Mutations in a minibinder against an HK97 gp10 family phage protein

The target is an HK97 gp10 family phage protein from Clostridia.

Target sequence: MIPISNLIHVNDLAKAIAGELEEYSETITQKTKEAVDEVADGVKNEIDSHISFQNRTGKYKKAMALKTVGETKKSKIKVWYVKAPHYRLTHLLEYGHAKRGGGRVQDFPHIKYGEKYAREQLTKRIKEKVEHEN

Starting binder sequence: SVEAELERLQDAYLAALARAQLDPGDEEARAEMESTARQMADLAREHDGDDIPEDDPLAHLGYFIIAAKLPQ

This is the structural model for those sequences.
């Protein structure tokens, strides 16, 4: 069995909100999906603004992407990711790594700020949209 | 090319990830995630010599899920 390790801590905010929205119509579903889109954009911006490591060619930043990877009537799933082949740098940059020949390269946290943004904003934006729905 | 193959595998991985998120009982989706991640790890080792653990081929995959799901 291959254990699944997640470089990025996934925050499934849908479970926290689901009970509050159970009584609402298809309109509430659409507003929730809008919040997912808005928060995903914000996540990308937060991560980009916290890049402190040298990005000499700009390729890593240009490889950051958002993709809608799933959508049903009642759900939407987007991911922030780094396109191949640059995705291999993500874990090494976020947590640091051992050098060949000894020593260690420091961490350069950037992704955790996107996670913080999503955790703080997704629930907030969904609640705001629900409260101001006309 | 190796890069094109990695891109194809990454897309397949993310599609399987979405299916597994929407249906936790979709064993085929989870198997596809593991298969694509292993293929990506194997190809990366072959091409760049990266030391990717056999037990955790997902260790180098960078992604972050933003999702909302209303009750069925």
């Amino acid at each position: 069995m291959i254990p699944i390790s997640n470089l990025i801590h996934v925050n499934d905010l849908a479970k926290a909100i689901a009970g509050e929205l159970e009584e609402y119509s298809e309109t509430i579903t659409q507003k929730t999906k809008e919040a997912v889109d808005e928060v995903a954009d914000g996540v990308k911006n937060e991560i980009d603004s916290h890049i402190s490591f040298q990005n000499r060619t700009g390729k890593y930043k240009k490889a950051m992407a958002l993709k809608t990877v799933g959508e049903t009537k009642k759900s939407k799933i987007k991911v922030w990711y780094v396109k191949a082949p640059h995705y291999r740098l993500t874990h090494l940059l976020e947590y640091g790594h051992a050098k060949r020949g000894g020593g260690r390269v420091q961490d350069f946290p950037h992704i955790k700020y996107g996670e913080k943004y999503a955790r703080e904003q997704l629930t907030k934006r969904i609640k705001e949209k629900v409260e101001h729905e006309n | 090319s190796v890069e094109a193959e990695l891109e194809r595998l990454q897309d397949a991985y993310l599609a399987a990830l979405a299916r597994a998120q929407l249906d936790p009982g979709d064993e085929e989706a989870r198997a596809e995630m593991e298969s694509t991640a292993r293929q990506m790890a194997d190809l990366a080792r072959e091409h760049d010599g990266d030391d990717i653990p056999e037990d955790d081929p997902l260790a180098h995959l960078g992604y972050f899920i933003i999702a909302a799901k209303l009750p069925q």

All structures and binding outcomes here are computed predictions, not measurements.

1. Problem: What does E54Y, in a binder loop, do to the starting design? Solution: Predicted binding is essentially unchanged. Neither Glu54 nor Tyr54 makes a steady contact with the target, so the ring probably has nothing to settle against. The binder's His60 stops touching target Arg88, at no evident cost. The starting design remains the running best.

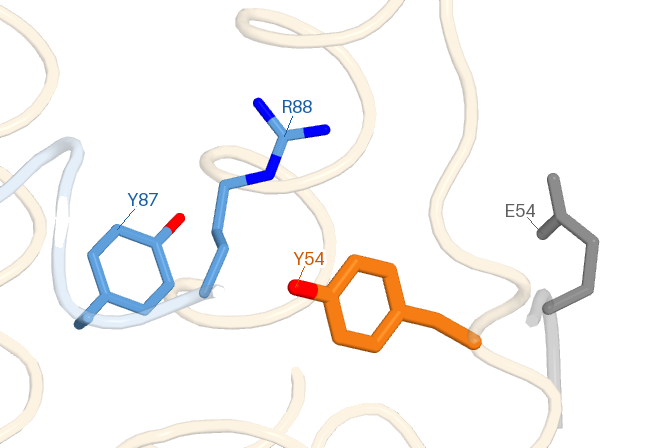
E54Y near target Tyr87 and Arg88, with the old binder overlaid on the new pose, the old side chain gray, the new one orange and target residues blue. Only one of the repeated predictions is pictured each time, with dashes for its possible hydrogen bonds; a bond that most other predictions lack is treated as absent in the text.

2. Problem: How does the loop mutation G62S fare? Solution: Predicted affinity stays about level. The binder's Gly62 only grazes target Trp80, Tyr81, Val82, Tyr87 and Thr90. Serine rests against Thr90 and the pose shifts, but the small added side chain brings no net gain and is not kept.

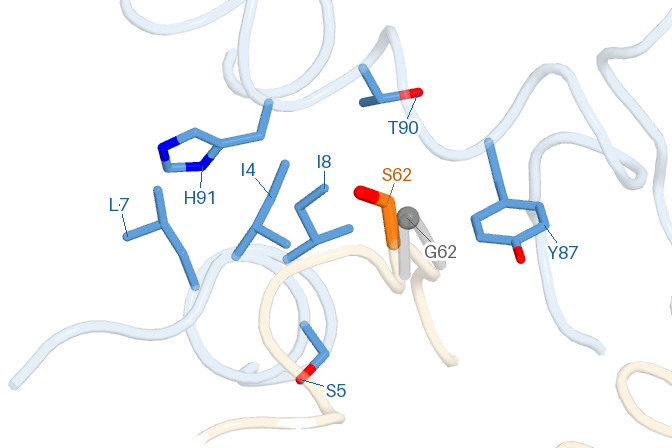
G62S, with target residues including Tyr87, Thr90 and His91.

3. Problem: What follows from A18G in the binder's first helix? Solution: Predicted binding is improved. The binder's Ala18 sits against target Val69, whereas glycine only brushes Val69 and Ile77. The pose shifts, bringing binder Leu22 against target Gly70 and binder Phe64 against target Ile47 and Ile111. Phe64 leaves target Ala118, and the salt bridge from binder Asp11 to target Lys67 is lost. Glycine usually costs helix stability, but removing the methyl group may let the binder seat better elsewhere. This variant becomes the running best.

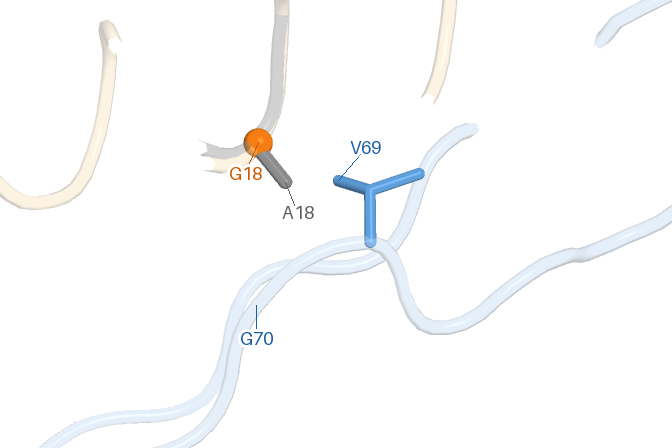
A18G beside target Val69 and Gly70.

4. Problem: Does the loop mutation L58F alter the prediction? Solution: The predicted effect is neutral. Binder Leu58 lies against target Met1, while phenylalanine only skims target Ser5 and Asn6. The larger ring seems to find no snug hydrophobic site, and leucine stays.

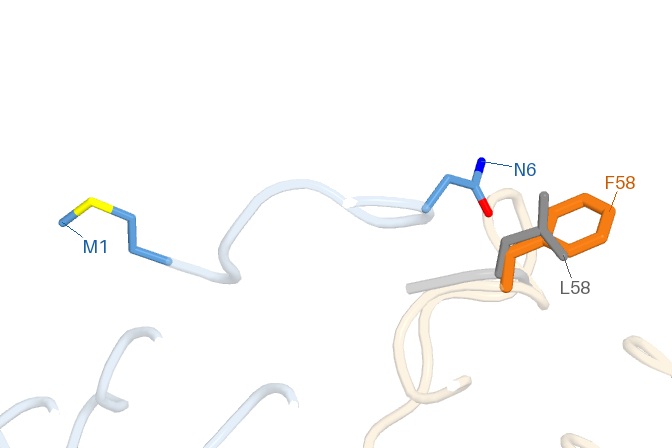
L58F with target Met1 and Asn6.

5. Problem: What is the effect of D48Y in the binder's second helix? Solution: Predicted affinity is higher. Asp48 forms a salt bridge with target Arg88, and Tyr48 instead packs against that arginine. An aromatic ring offers a broad surface to arginine's flat, charged end and its aliphatic stem, which may be worth more here than an ion pair competing with water. D48Y joins A18G in the running best.

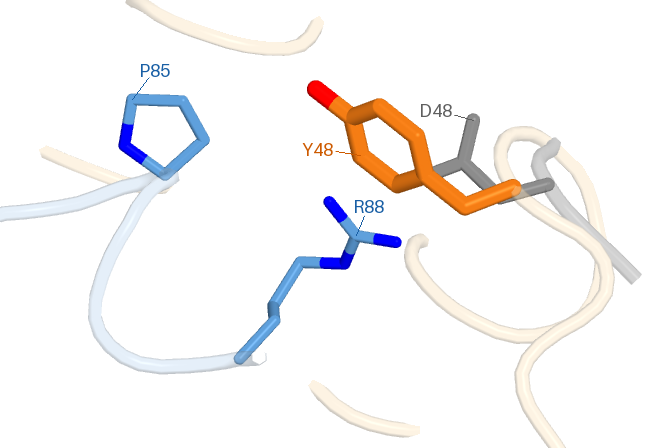
D48Y beside target Pro85 and Arg88.

6. Problem: Y63V puts a small branched side chain just before the binder's strand; what results? Solution: Predicted binding holds about steady. Tyr63 leans on target Tyr81, and valine leans on target Val79 instead. Binder Phe64 loses contact with target Gly114, and binder Pro71 loses its backbone hydrogen bond to target Lys74. The new hydrophobic contact may offset these losses, but the mutation is not carried forward.

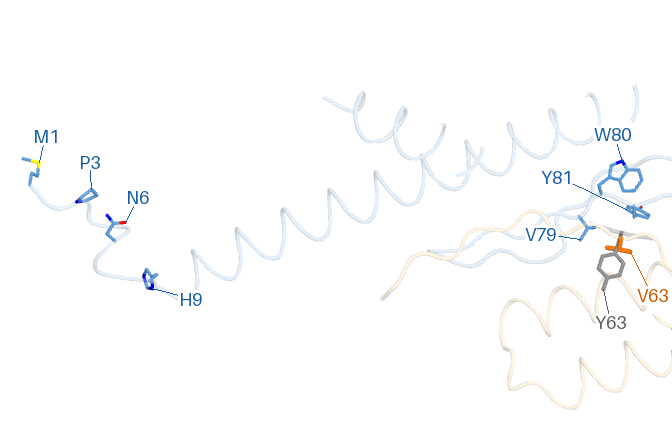
Y63V among target residues including Val79, Trp80 and Tyr81.

7. Problem: What happens with L70Q, near the binder's C-terminus? Solution: There is little change in predicted affinity. Leu70 contacts the target's Ala18 and Thr29. In a shifted pose, glutamine meets target Leu21, Tyr24, Ile28 and Thr29, while binder Tyr63 leaves target Tyr81. The backbone hydrogen bond from position 70 to target Lys74 persists, which may explain why a polar side chain is tolerated. Leu70 is retained.

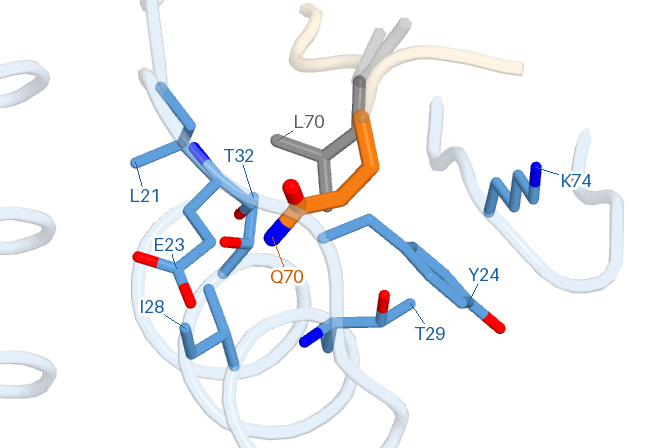
L70Q with target residues including Leu21, Tyr24, Ile28, Thr29 and Lys74.

8. Problem: How does Y63H compare with the running best? Solution: It is expected neither to help nor to hurt. Histidine preserves the tyrosine's contact with target Tyr81 and also reaches target Val79. The smaller, more polar ring apparently serves about as well, and the running best stands.

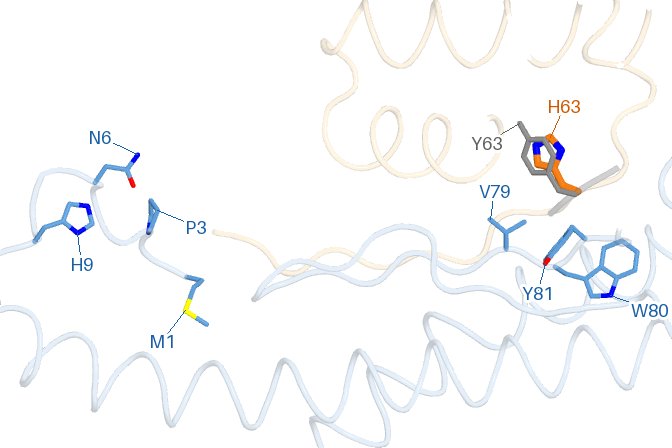
Y63H near target residues including Val79, Trp80 and Tyr81.

9. Problem: What does I66A, in the binder's strand, do? Solution: Predicted binding is about the same, although the pose shifts. Ile66 packs against target Ala40 and Val43 and shares a backbone hydrogen bond with target Lys78; Ala66 bonds to the backbone of target Asn11 instead. Binder Phe64 loses target Val43 and its backbone bond to Trp80. Binder Tyr63 trades target Tyr81 for packing and a hydrogen bond with Tyr95, and binder Leu14 gains target Val69. These new contacts may compensate, so the tie says little about what isoleucine contributes in the original pose. Ile66 stays.

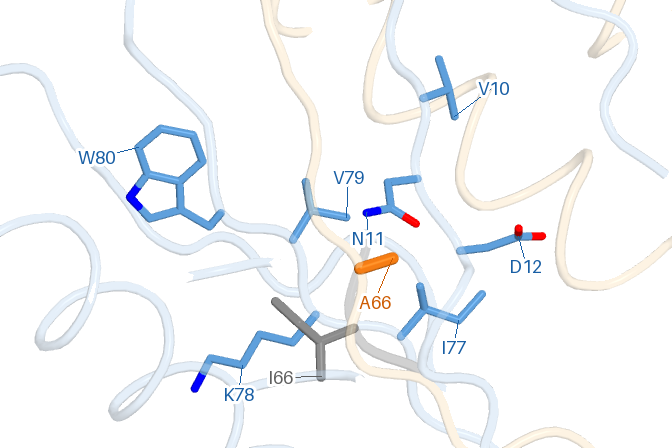
I66A with target residues including Asn11, Lys78 and Trp80.

10. Problem: How does the binder respond to L70Y? Solution: The modelled interface is of similar quality. With the pose shifted, tyrosine gives up leucine's contact with target Ala18, keeps Thr29, and spreads over target Leu21, Glu23, Tyr24 and Lys74. Its backbone no longer bonds to Lys74, and neither does that of binder Pro71. Broader packing may just balance the lost hydrogen bonds, and the variant is set aside.

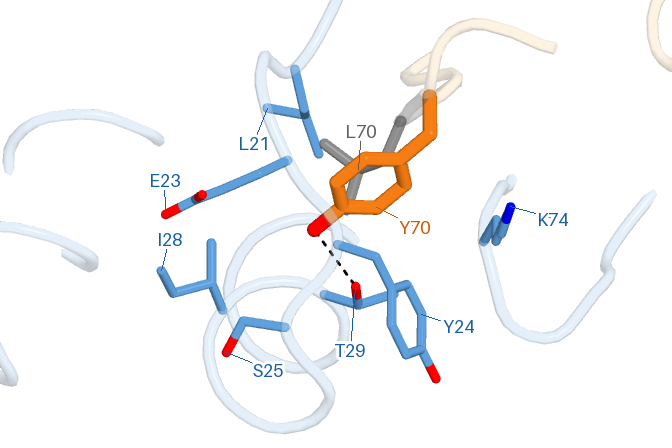
L70Y amid target residues including Leu21, Glu23, Tyr24, Thr29 and Lys74.

11. Problem: What comes of the loop mutation A59G? Solution: Predicted affinity hardly moves. Binder Ala59 only lightly touches target Ser5, while Gly59 makes a backbone hydrogen bond to target His91. The contacts do not explain why this bond brings no gain. Alanine is kept.

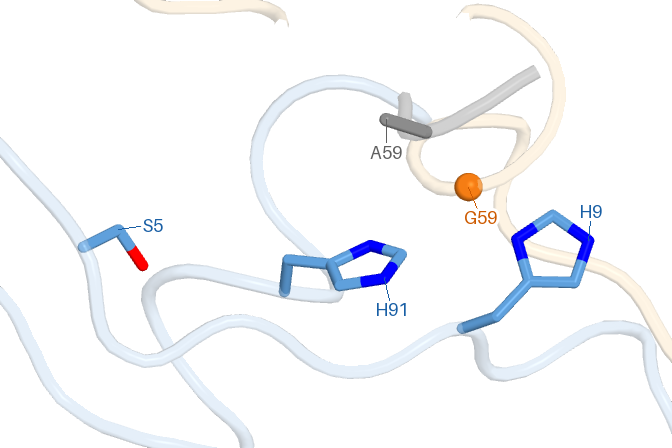
A59G with target Ser5, His9 and His91.

12. Problem: Does E7A, in the binder's first helix, make a difference? Solution: The predicted effect is negligible. Glu7 rests on target Ala84, which the shorter alanine scarcely reaches. That contact appears to contribute little by itself, and the running best is unchanged.

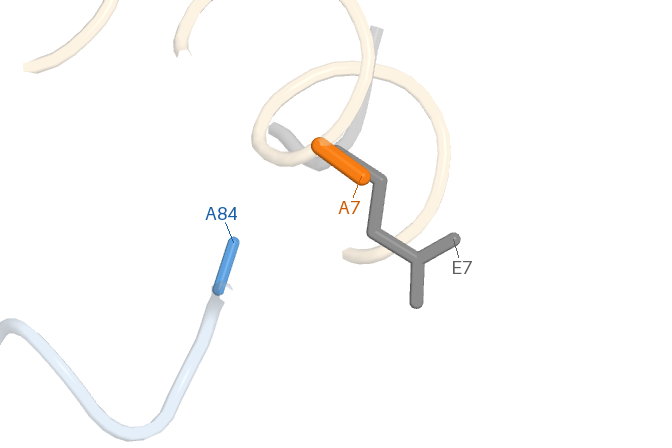
E7A beside target Ala84.

13. Problem: A67W places a bulky ring on the binder's strand; what is the result? Solution: Predicted binding is practically unchanged. Alanine and tryptophan both lie against target Ile77, and binder Tyr63 picks up target Val79. The indole finds no new steady partner, suggesting room for bulk but little reward for it. Ala67 remains.

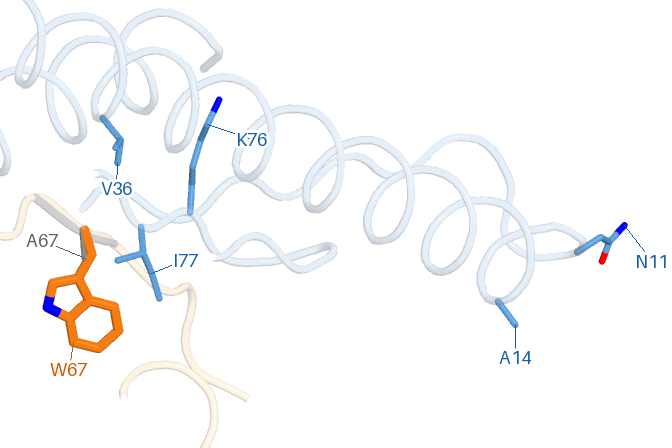
A67W with target residues including Lys76 and Ile77.

14. Problem: What is the outcome of F64I in the same strand? Solution: The modelled interface improves. Like Phe64, isoleucine bonds to the backbone of target Trp80 and packs against Trp80, Gly114 and Glu115. It lets go of target Val43 and contacts Ile111. Nearby, binder Ile66 gains target Val36 and Leu122, and binder Tyr63 gains target Val79. A compact, beta-branched residue suits a strand and may let its neighbours settle closer to the target. F64I joins A18G+D48Y in the running best.

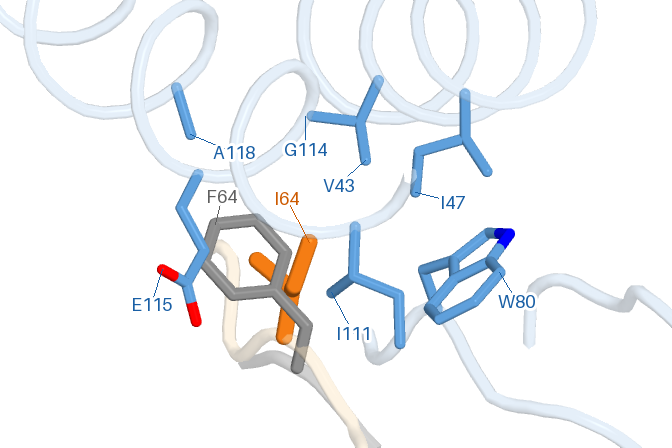
F64I among target Val43, Ile47, Trp80, Ile111, Gly114, Glu115 and Ala118.

15. Problem: With Ile64 now beside it in the binder, what does Y63H do? Solution: Predicted affinity is again about equal. Tyr63 now touches both Val79 and Tyr81 of the target, whereas histidine keeps only Val79. As with valine earlier, giving up Tyr81 has no evident cost. The mutation is not adopted.

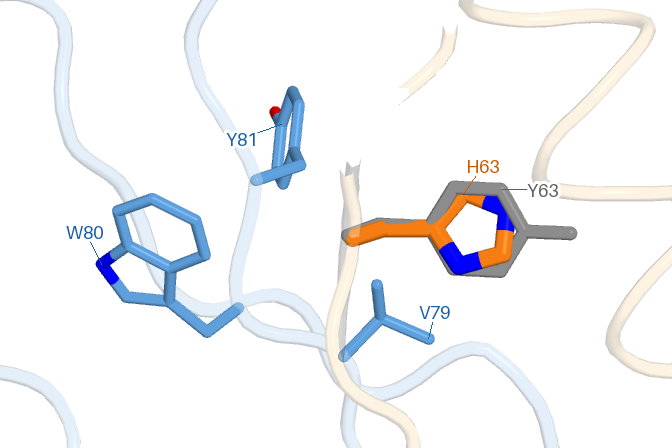
Y63H beside target Val79, Trp80 and Tyr81.

16. Problem: How does Y48E, in the binder's second helix, fare? Solution: Predicted binding is reduced. Glutamate packs against target Arg88, as tyrosine does, and adds a salt bridge to it, while binder Glu7 loses contact with target Ala84. Both acidic residues tried here form that bridge and both trail tyrosine, suggesting that an aromatic surface suits Arg88 better than an opposite charge does at this position. Tyr48 is kept.

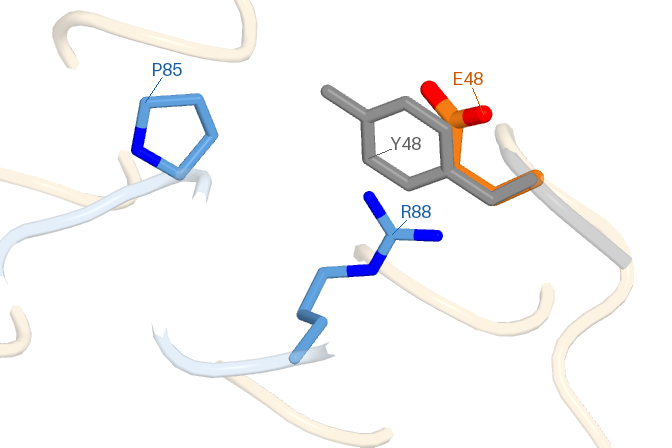
Y48E beside target Pro85 and Arg88.

The best design overall is A18G+D48Y+F64I, whose predicted binding is far better than that of the start and whose interface is modelled with confidence.

Final binder sequence: SVEAELERLQDAYLAALGRAQLDPGDEEARAEMESTARQMADLAREHYGDDIPEDDPLAHLGYIIIAAKLPQ

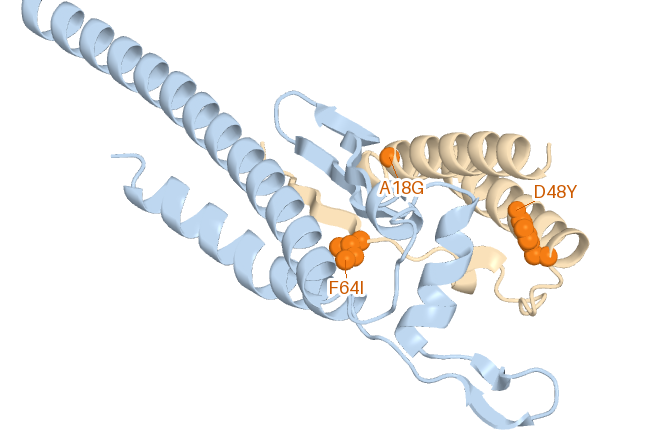
The whole final complex, with the target pale blue, the binder pale orange and the side chains changed by A18G+D48Y+F64I as orange spheres.

The predictions favor a binder strand that pairs with the target's backbone, linking binder positions 64, 66 and 68 to target Trp80, Lys78 and Lys76, with binder Leu70 continuing the pairing at target Lys74. Branched hydrophobic side chains at 64 and 66 reach the target's helices. Isoleucine is favored over phenylalanine at 64, while the case for Ile66 is less certain because alanine ties in a different pose.

Away from the strand, the predictions favor glycine over alanine at binder position 18, and tyrosine at 48 against target Arg88, which still has a salt bridge with binder Asp50. The final model also uses hydrogen bonds from binder Gln10 to the backbone of target Val82 and Ala84. Hydrophobic contacts join binder Leu14 to target Tyr81, binder Leu22 to target Ile77, and binder Met40 and Leu61 to target Tyr87. No variant tests these binder residues or Gln10.

The predictions argue against an acidic residue at binder position 48. They give no reason to add bulk at 54, 58, 62, 67 or 70, and show no clear preference among the side chains tried at 7, 59 and 63.